Changing a minibinder against a bacterial DUF302 protein

The target, a DUF302 domain-containing protein: MDLKYEVKTDKPFMTAVEDLKKTLSNNSFGVLWELDFKDKLAEKGLDFQGHFKVLEVCNPKQAKEVLEIQVEVGYFLPCKVVVYEKENSVYMGMLRPTSLIGMLKEEKLLSIAEQVEEVIKKALDEAI

The starting binder: SEELREIVRDFRERVREAAENNDLDELVEIFESLLREASETDDEDAEVILLMRATNMATGFGYVEDEDPEDLADYILNSPTFRLIEELASQ

Modelled complex:
Amino acid sequence: MDLKYEVKTDKPFMTAVEDLKKTLSNNSFGVLWELDFKDKLAEKGLDFQGHFKVLEVCNPKQAKEVLEIQVEVGYFLPCKVVVYEKENSVYMGMLRPTSLIGMLKEEKLLSIAEQVEEVIKKALDEAI
Amino acid sequence: SEELREIVRDFRERVREAAENNDLDELVEIFESLLREASETDDEDAEVILLMRATNMATGFGYVEDEDPEDLADYILNSPTFRLIEELASQ
Repeated sequence: MDLKYEVKTDKPFMTAVEDLKKTLSNNSFGVLWELDFKDKLAEKGLDFQGHFKVLEVCNPKQAKEVLEIQVEVGYFLPCKVVVYEKENSVYMGMLRPTSLIGMLKEEKLLSIAEQVEEVIKKALDEAI
Repeated sequence: SEELREIVRDFRERVREAAENNDLDELVEIFESLLREASETDDEDAEVILLMRATNMATGFGYVEDEDPEDLADYILNSPTFRLIEELASQ
């Protein structure tokens, strides 16, 4: 199954995050919430040596369209994009919105999910 | 696949045990093991499941204000992401 879209970059971790936020913004996706797992654990006195960051991203117009069709989709919004480090490389990716909506078996939403997926894939590609 | 079924069974039990022990450190160790296992598997579907679980756990640390192990476990095991992981593993 091809459940995720993920890209690799040679950029330093925080540069990759900042560039991704910019490419998302250029493609009309705002970052509504973010978590840096290392920083969160450090607040609790826990030492995590890796880099793992979650971005929750949304295009408000498309979110409104989806929720008007089926409000239950709100359990899966906003979309999550993850940036993490593996073996000295940085990876950025998401669970494909079309894979998520395909599990809900709602054909009306699939076209919107395809549009969202294409835009976020473009933002990911541009941030490499 | 059988690997996916084993991953599902083991994760739920480990998270519940951490909550029973009131052990935040154990939840962090579970997170670290998910990332390690994702990097080691050659099963692409298992890799996605493991990364989704790690993402769900990390998200819980951001959303659960007290990071109390029982509240974290409740979030992790009742989130929409967990339901999605269960459905993927059943295929």

All structures here, and every gain, loss or tie in binding, come from computation rather than measurement.

With the starting binder as the reference, what does F61Y+E87M do? Binder F61 rests against target F37 and L41, while E87 grazes target M103. The variant is predicted to bind much more weakly. Y61 keeps those partners and reaches K44, M87 stays peripheral, and binder T59 loses target K80. A hydroxyl may suit this greasy patch poorly, though the contacts offer no clear explanation.

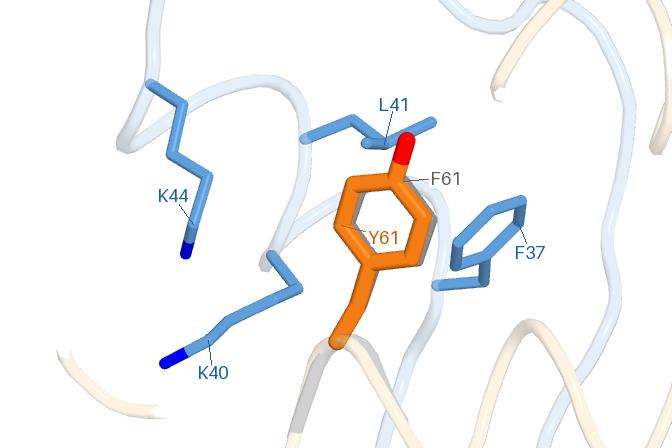
F61Y near target F37, K40, L41 and K44, with the old side chain gray, the new one orange and target residues blue. Here and below, any dashes link polar atoms that lie close in one sampled model; the description keeps to bonds found in a majority of the models.

How does F31L+E32D fare? In the binder's second helix, F31 meets target F37, F48 and F52, and E32 lies against F48. The pair is predicted to destabilize the complex greatly. No reliable binding arrangement emerges, so the new contacts are unknown. Both side chains shrink, and leucine may be too small for the aromatic cluster.

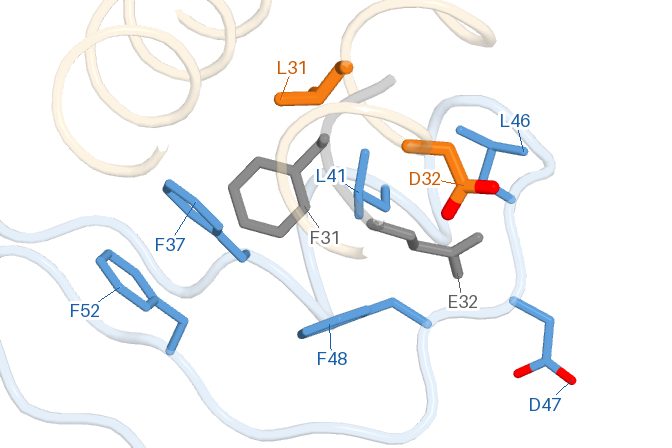
F31L+E32D beside target F37, F48 and F52.

What about G62S+E65R? Binder G62 only brushes target W33, L35 and K40, and the loop residue E65 has no lasting partner. This design is predicted to bind more weakly. S62 settles against W33 and L35, and R65 skims K44, but binder E67 loses its salt bridge to target K40. Added positive charge near these lysines may be unwelcome.

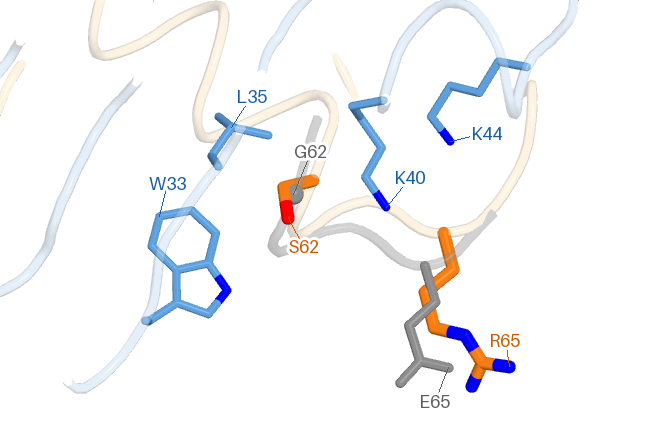
G62S+E65R with target W33, L35, K40 and K44.

What follows from T55Y+E67Y? Binder T55 sits against the target's strand residues V54 and V82, and E67 forms salt bridges with K40 and K44. Much weaker binding is predicted, and the binder's placement becomes uncertain. Tyrosine could overcrowd the space at 55, and at 67 it removes a charge that complements the lysines.

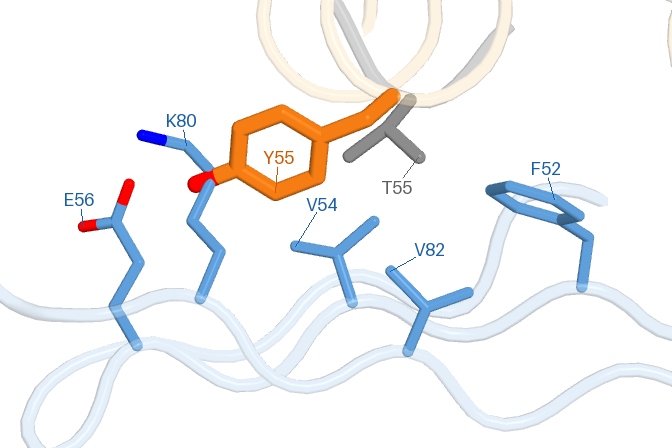
T55Y laid onto the reference's pose, near target F52, V54 and V82.

Where does L24F+E32I lead? Binder L24 touches target L46, and E32 touches F48. The changes are predicted to destabilize the complex considerably. Both new residues keep those partners, but binder A58 loses target F37 and binder F61 loses target L41. The larger ring or the branched isoleucine may nudge the neighboring helix out of place.

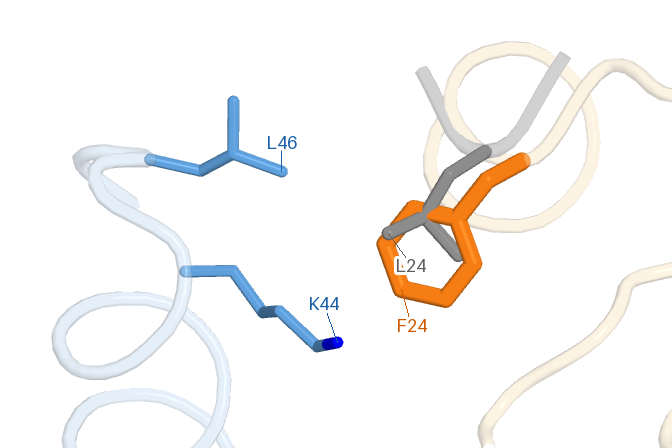
L24F beside target K44 and L46.

What is the effect of E32K+E65M? Binder E32 lies along target F48, while E65 makes no steady contact. The result is predicted to bind more weakly. K32 still meets F48 and M65 brushes K40 and K44, but the bridge from binder E67 to target K40 disappears. As with G62S+E65R, the binder becomes less negative, which may suit these lysines less well.

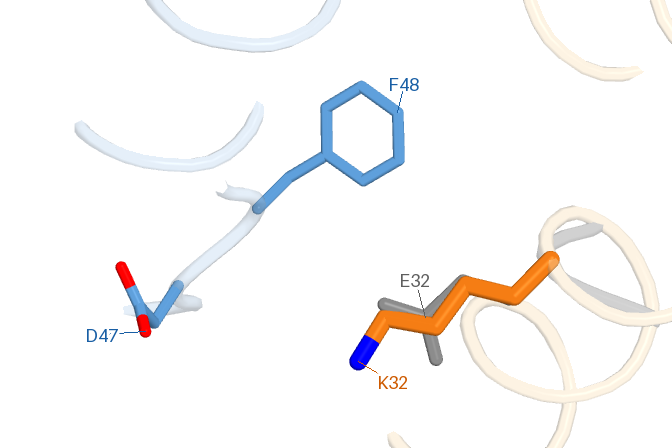
E32K next to target D47 and F48.

How does F31Q+E67D compare? Binder F31 occupies the cluster of target F37, F48 and F52, and E67 pairs with K40 and K44. The model predicts far weaker binding. Q31 retains only F37, and D67 bridges only to K44. A polar amide probably replaces the ring poorly, although this step cannot separate the two changes.

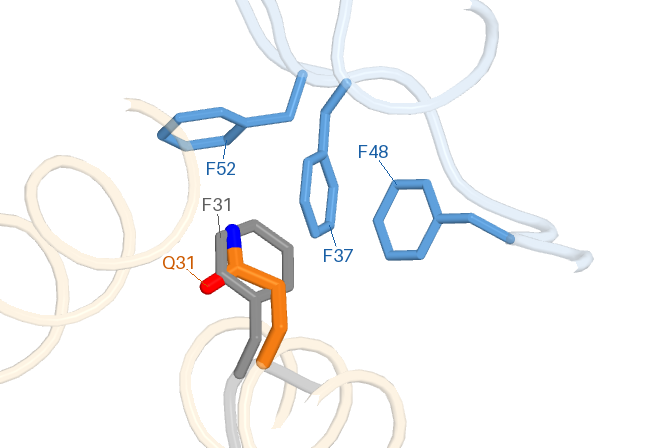
F31Q among target F37, F48 and F52.

What happens with L84I+E87T? In the binder's last helix, L84 contacts target L100 and M103, and E87 hardly reaches M103. Predicted binding is essentially unchanged, and the reference stays. I84 keeps both partners and adds F76, while T87 remains marginal. This patch seems to accept either hydrophobic shape. Binder T59 loses target K80 here too, so that contact appears dispensable.

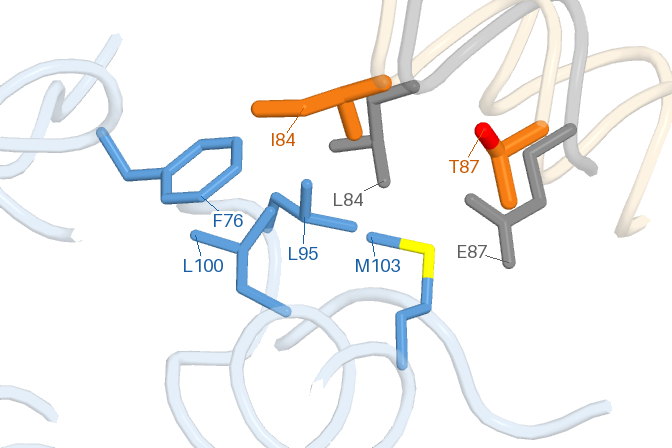
L84I+E87T near target F76, L100 and M103.

What does S39W+V48W bring? Binder S39 lies against target K86, and V48 against L3 and K4. The pair is predicted to destabilize the complex. Yet W39 adds Y84, and W48 adds L95 and a hydrogen bond to the backbone of L3. The extra contacts do not explain the loss; accommodating such large rings may strain the fit.

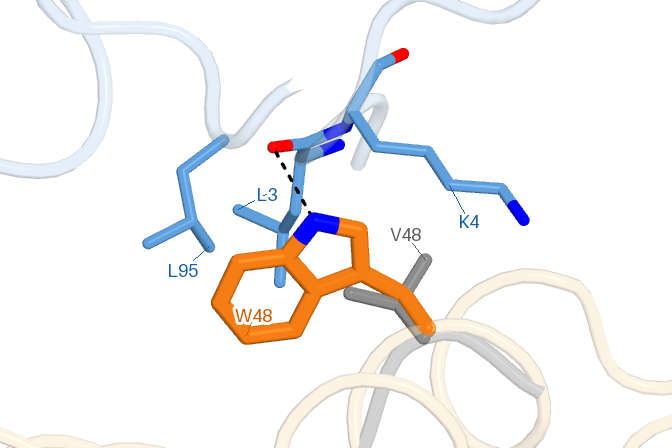
V48W with target L3, K4 and L95.

And Y63S+P80I? Binder Y63 leans on target W33 and hydrogen-bonds to E56, while P80 meets target Y75 and F76. This variant is predicted to bind far more weakly. S63 scarcely reaches W33 and loses the bond. I80 keeps its partners, but binder L84 and L88 lose target L100 and L3, respectively. Serine is probably too short, and replacing proline may shift the last helix.

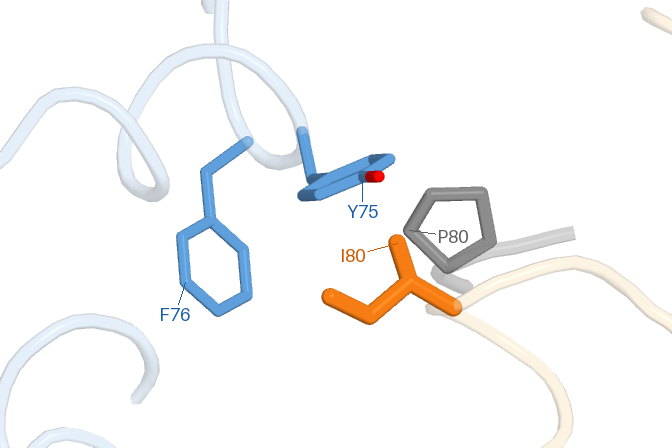
P80I beside target Y75 and F76.

What comes of Y63R+E67D? Binder Y63 contacts target W33 and E56, and E67 pairs with K40 and K44. The design is predicted to bind more tightly and becomes the reference. R63 stays against W33 and forms a salt bridge with E56. D67 bridges only to K44, while binder V28 gains target L46 and binder F61 gains K44. Arginine plausibly suits an aromatic ring beside an acid, though the credit may be shared.

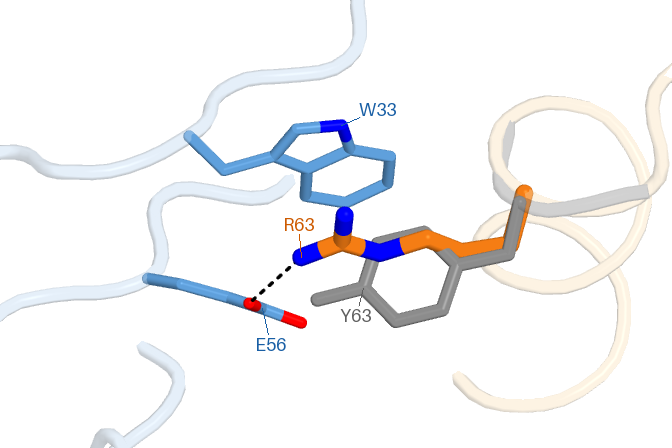
Y63R with target W33 and E56.

How does this reference respond to E32Q+D67E? Binder E32 touches target F48, and D67 pairs with K44. Weaker binding is predicted. Q32 keeps F48 and E67 regains K40, but the contacts just gained by binder V28 and F61 vanish. Either the shorter acid at 67 or the charge at 32 may matter more than the restored salt bridge.

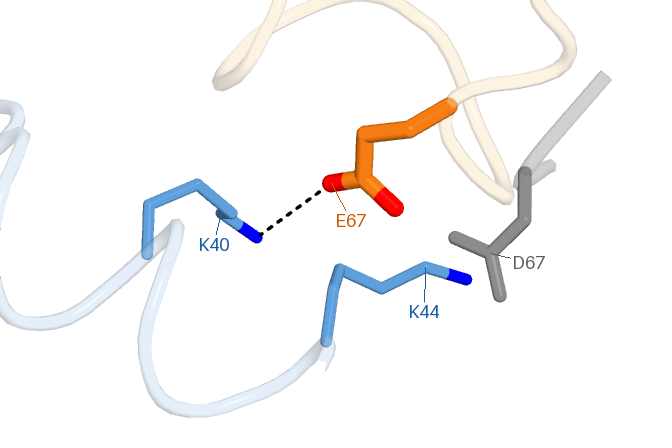
D67E near target K40 and K44.

What about V48F+R63M? Binder V48 adjoins target L3 and K4, and R63 engages W33 and E56. These changes are predicted to destabilize the complex severely. F48 of the binder adds target L95, but binder L51 loses K4. M63 keeps W33 without the salt bridge. Losing a polar partner for E56 is a likely cost, and a ring at 48 may again be too bulky.

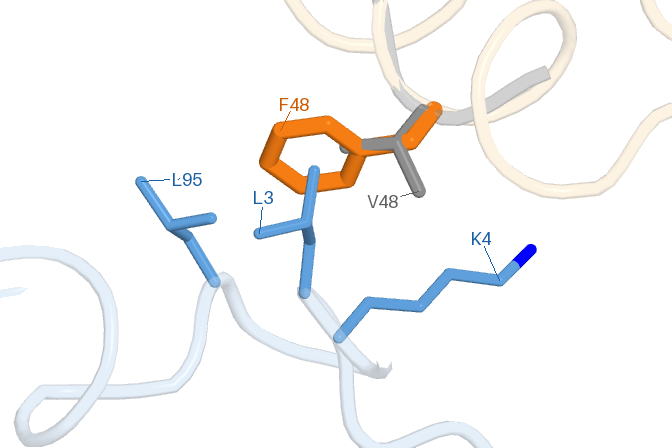
V48F beside target L3, K4 and L95.

What does L35M+E47Y do? Binder L35 rests on target F52, while E47 forms salt bridges with K4 and K86 but lies near the like-charged E6. The pair is predicted to stabilize the complex and is carried into the reference. M35 reaches Y84 as well as F52. Y47 lies along K4 and hydrogen-bonds to Y84 and K86, and binder E44 now bridges to K4. Relief of repulsion from E6 and better coverage of Y84 may both contribute.

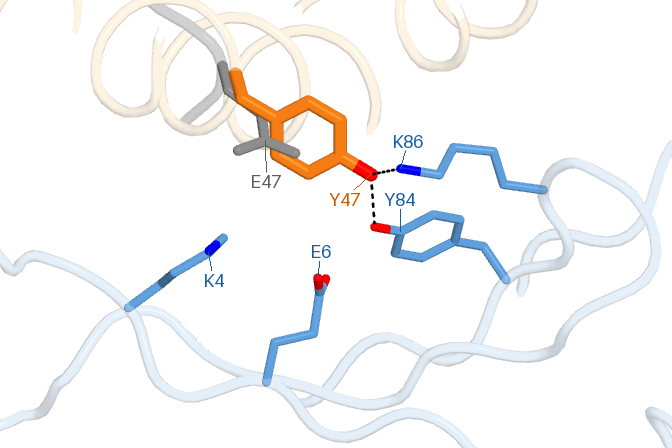
E47Y among target K4, E6, Y84 and K86.

How does L24Q+A38L turn out? Binder L24 contacts target L46, and A38 just skims K86. The variant is predicted to bind much more weakly, with no dependable placement on the target. Glutamine may spoil a hydrophobic contact, or leucine may crowd the space at 38, but neither can be confirmed.

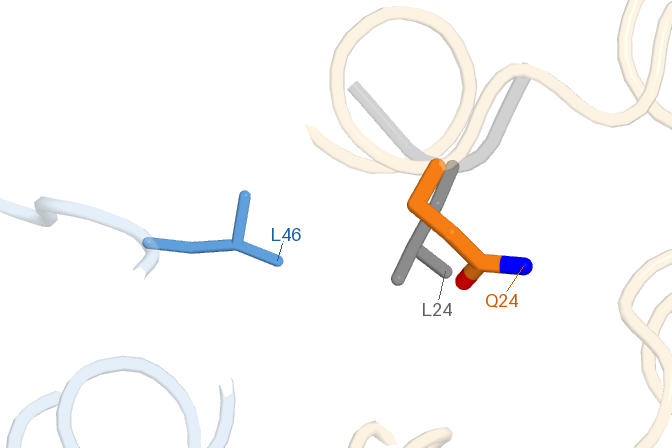
L24Q laid onto the reference's pose, beside target L46.

What follows from Y47Q+M57I? Binder Y47 engages target K4, Y84 and K86, while M57 has no consistent target partner. The changes are predicted to destabilize the complex. Q47 only grazes K4, the hydrogen bonds go, and binder E44 loses its bridge to K4. I57 still has no steady contact. This suggests tyrosine offers more than removal of a charge, although I57 could affect the binder's own fold.

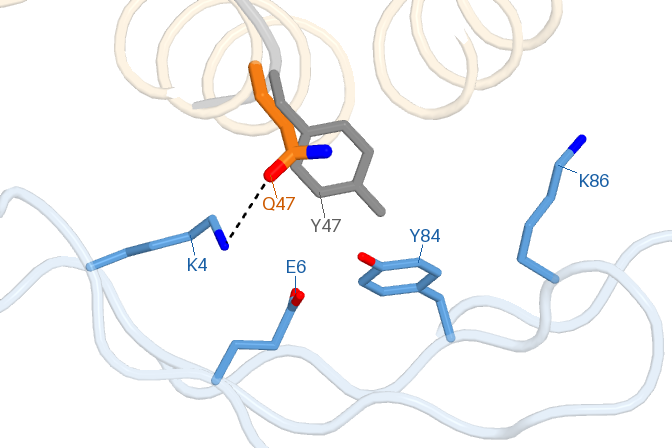
Y47Q near target K4, E6, Y84 and K86.

The best design carries L35M+E47Y+Y63R+E67D. It has a confidently modelled interface and is predicted to bind much more tightly than the starting binder.

Its sequence: SEELREIVRDFRERVREAAENNDLDELVEIFESLMREASETDDEDAYVILLMRATNMATGFGRVEDDDPEDLADYILNSPTFRLIEELASQ

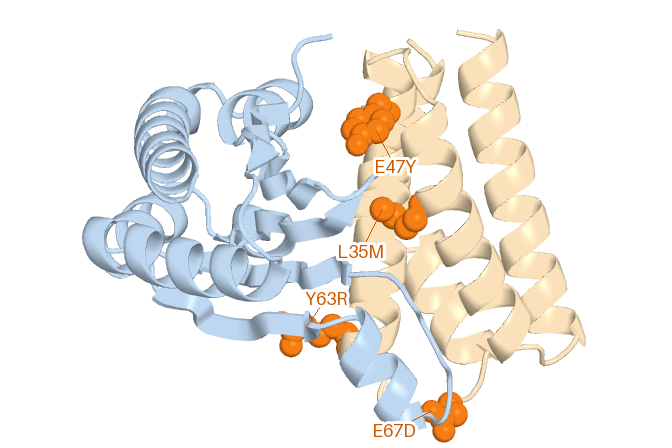
The final complex, with the target pale blue, the binder pale orange and side chains that differ from the start as orange spheres.

The predictions favor a hydrophobic center, with binder F31 and F61 against the target patch formed by F37, L41, F48 and F52. Around it, they favor leucine at binder 24 for target L46, methionine at 35 for F52 and Y84, and compact residues at 48 and 55. Leucine or isoleucine serves at binder 84, facing target M103.

At the polar sites, the favored binder residues are arginine at 63 for target W33 and E56, tyrosine at 47 for K4, Y84 and K86, and aspartate at 67 for K44. The predictions discourage shrinking binder F31, putting large rings at 24, 48 or 55, replacing the glutamates at 32 and 65, and leaving target E56 without a polar partner. Because every step pairs two changes, these preferences remain inferences about individual positions.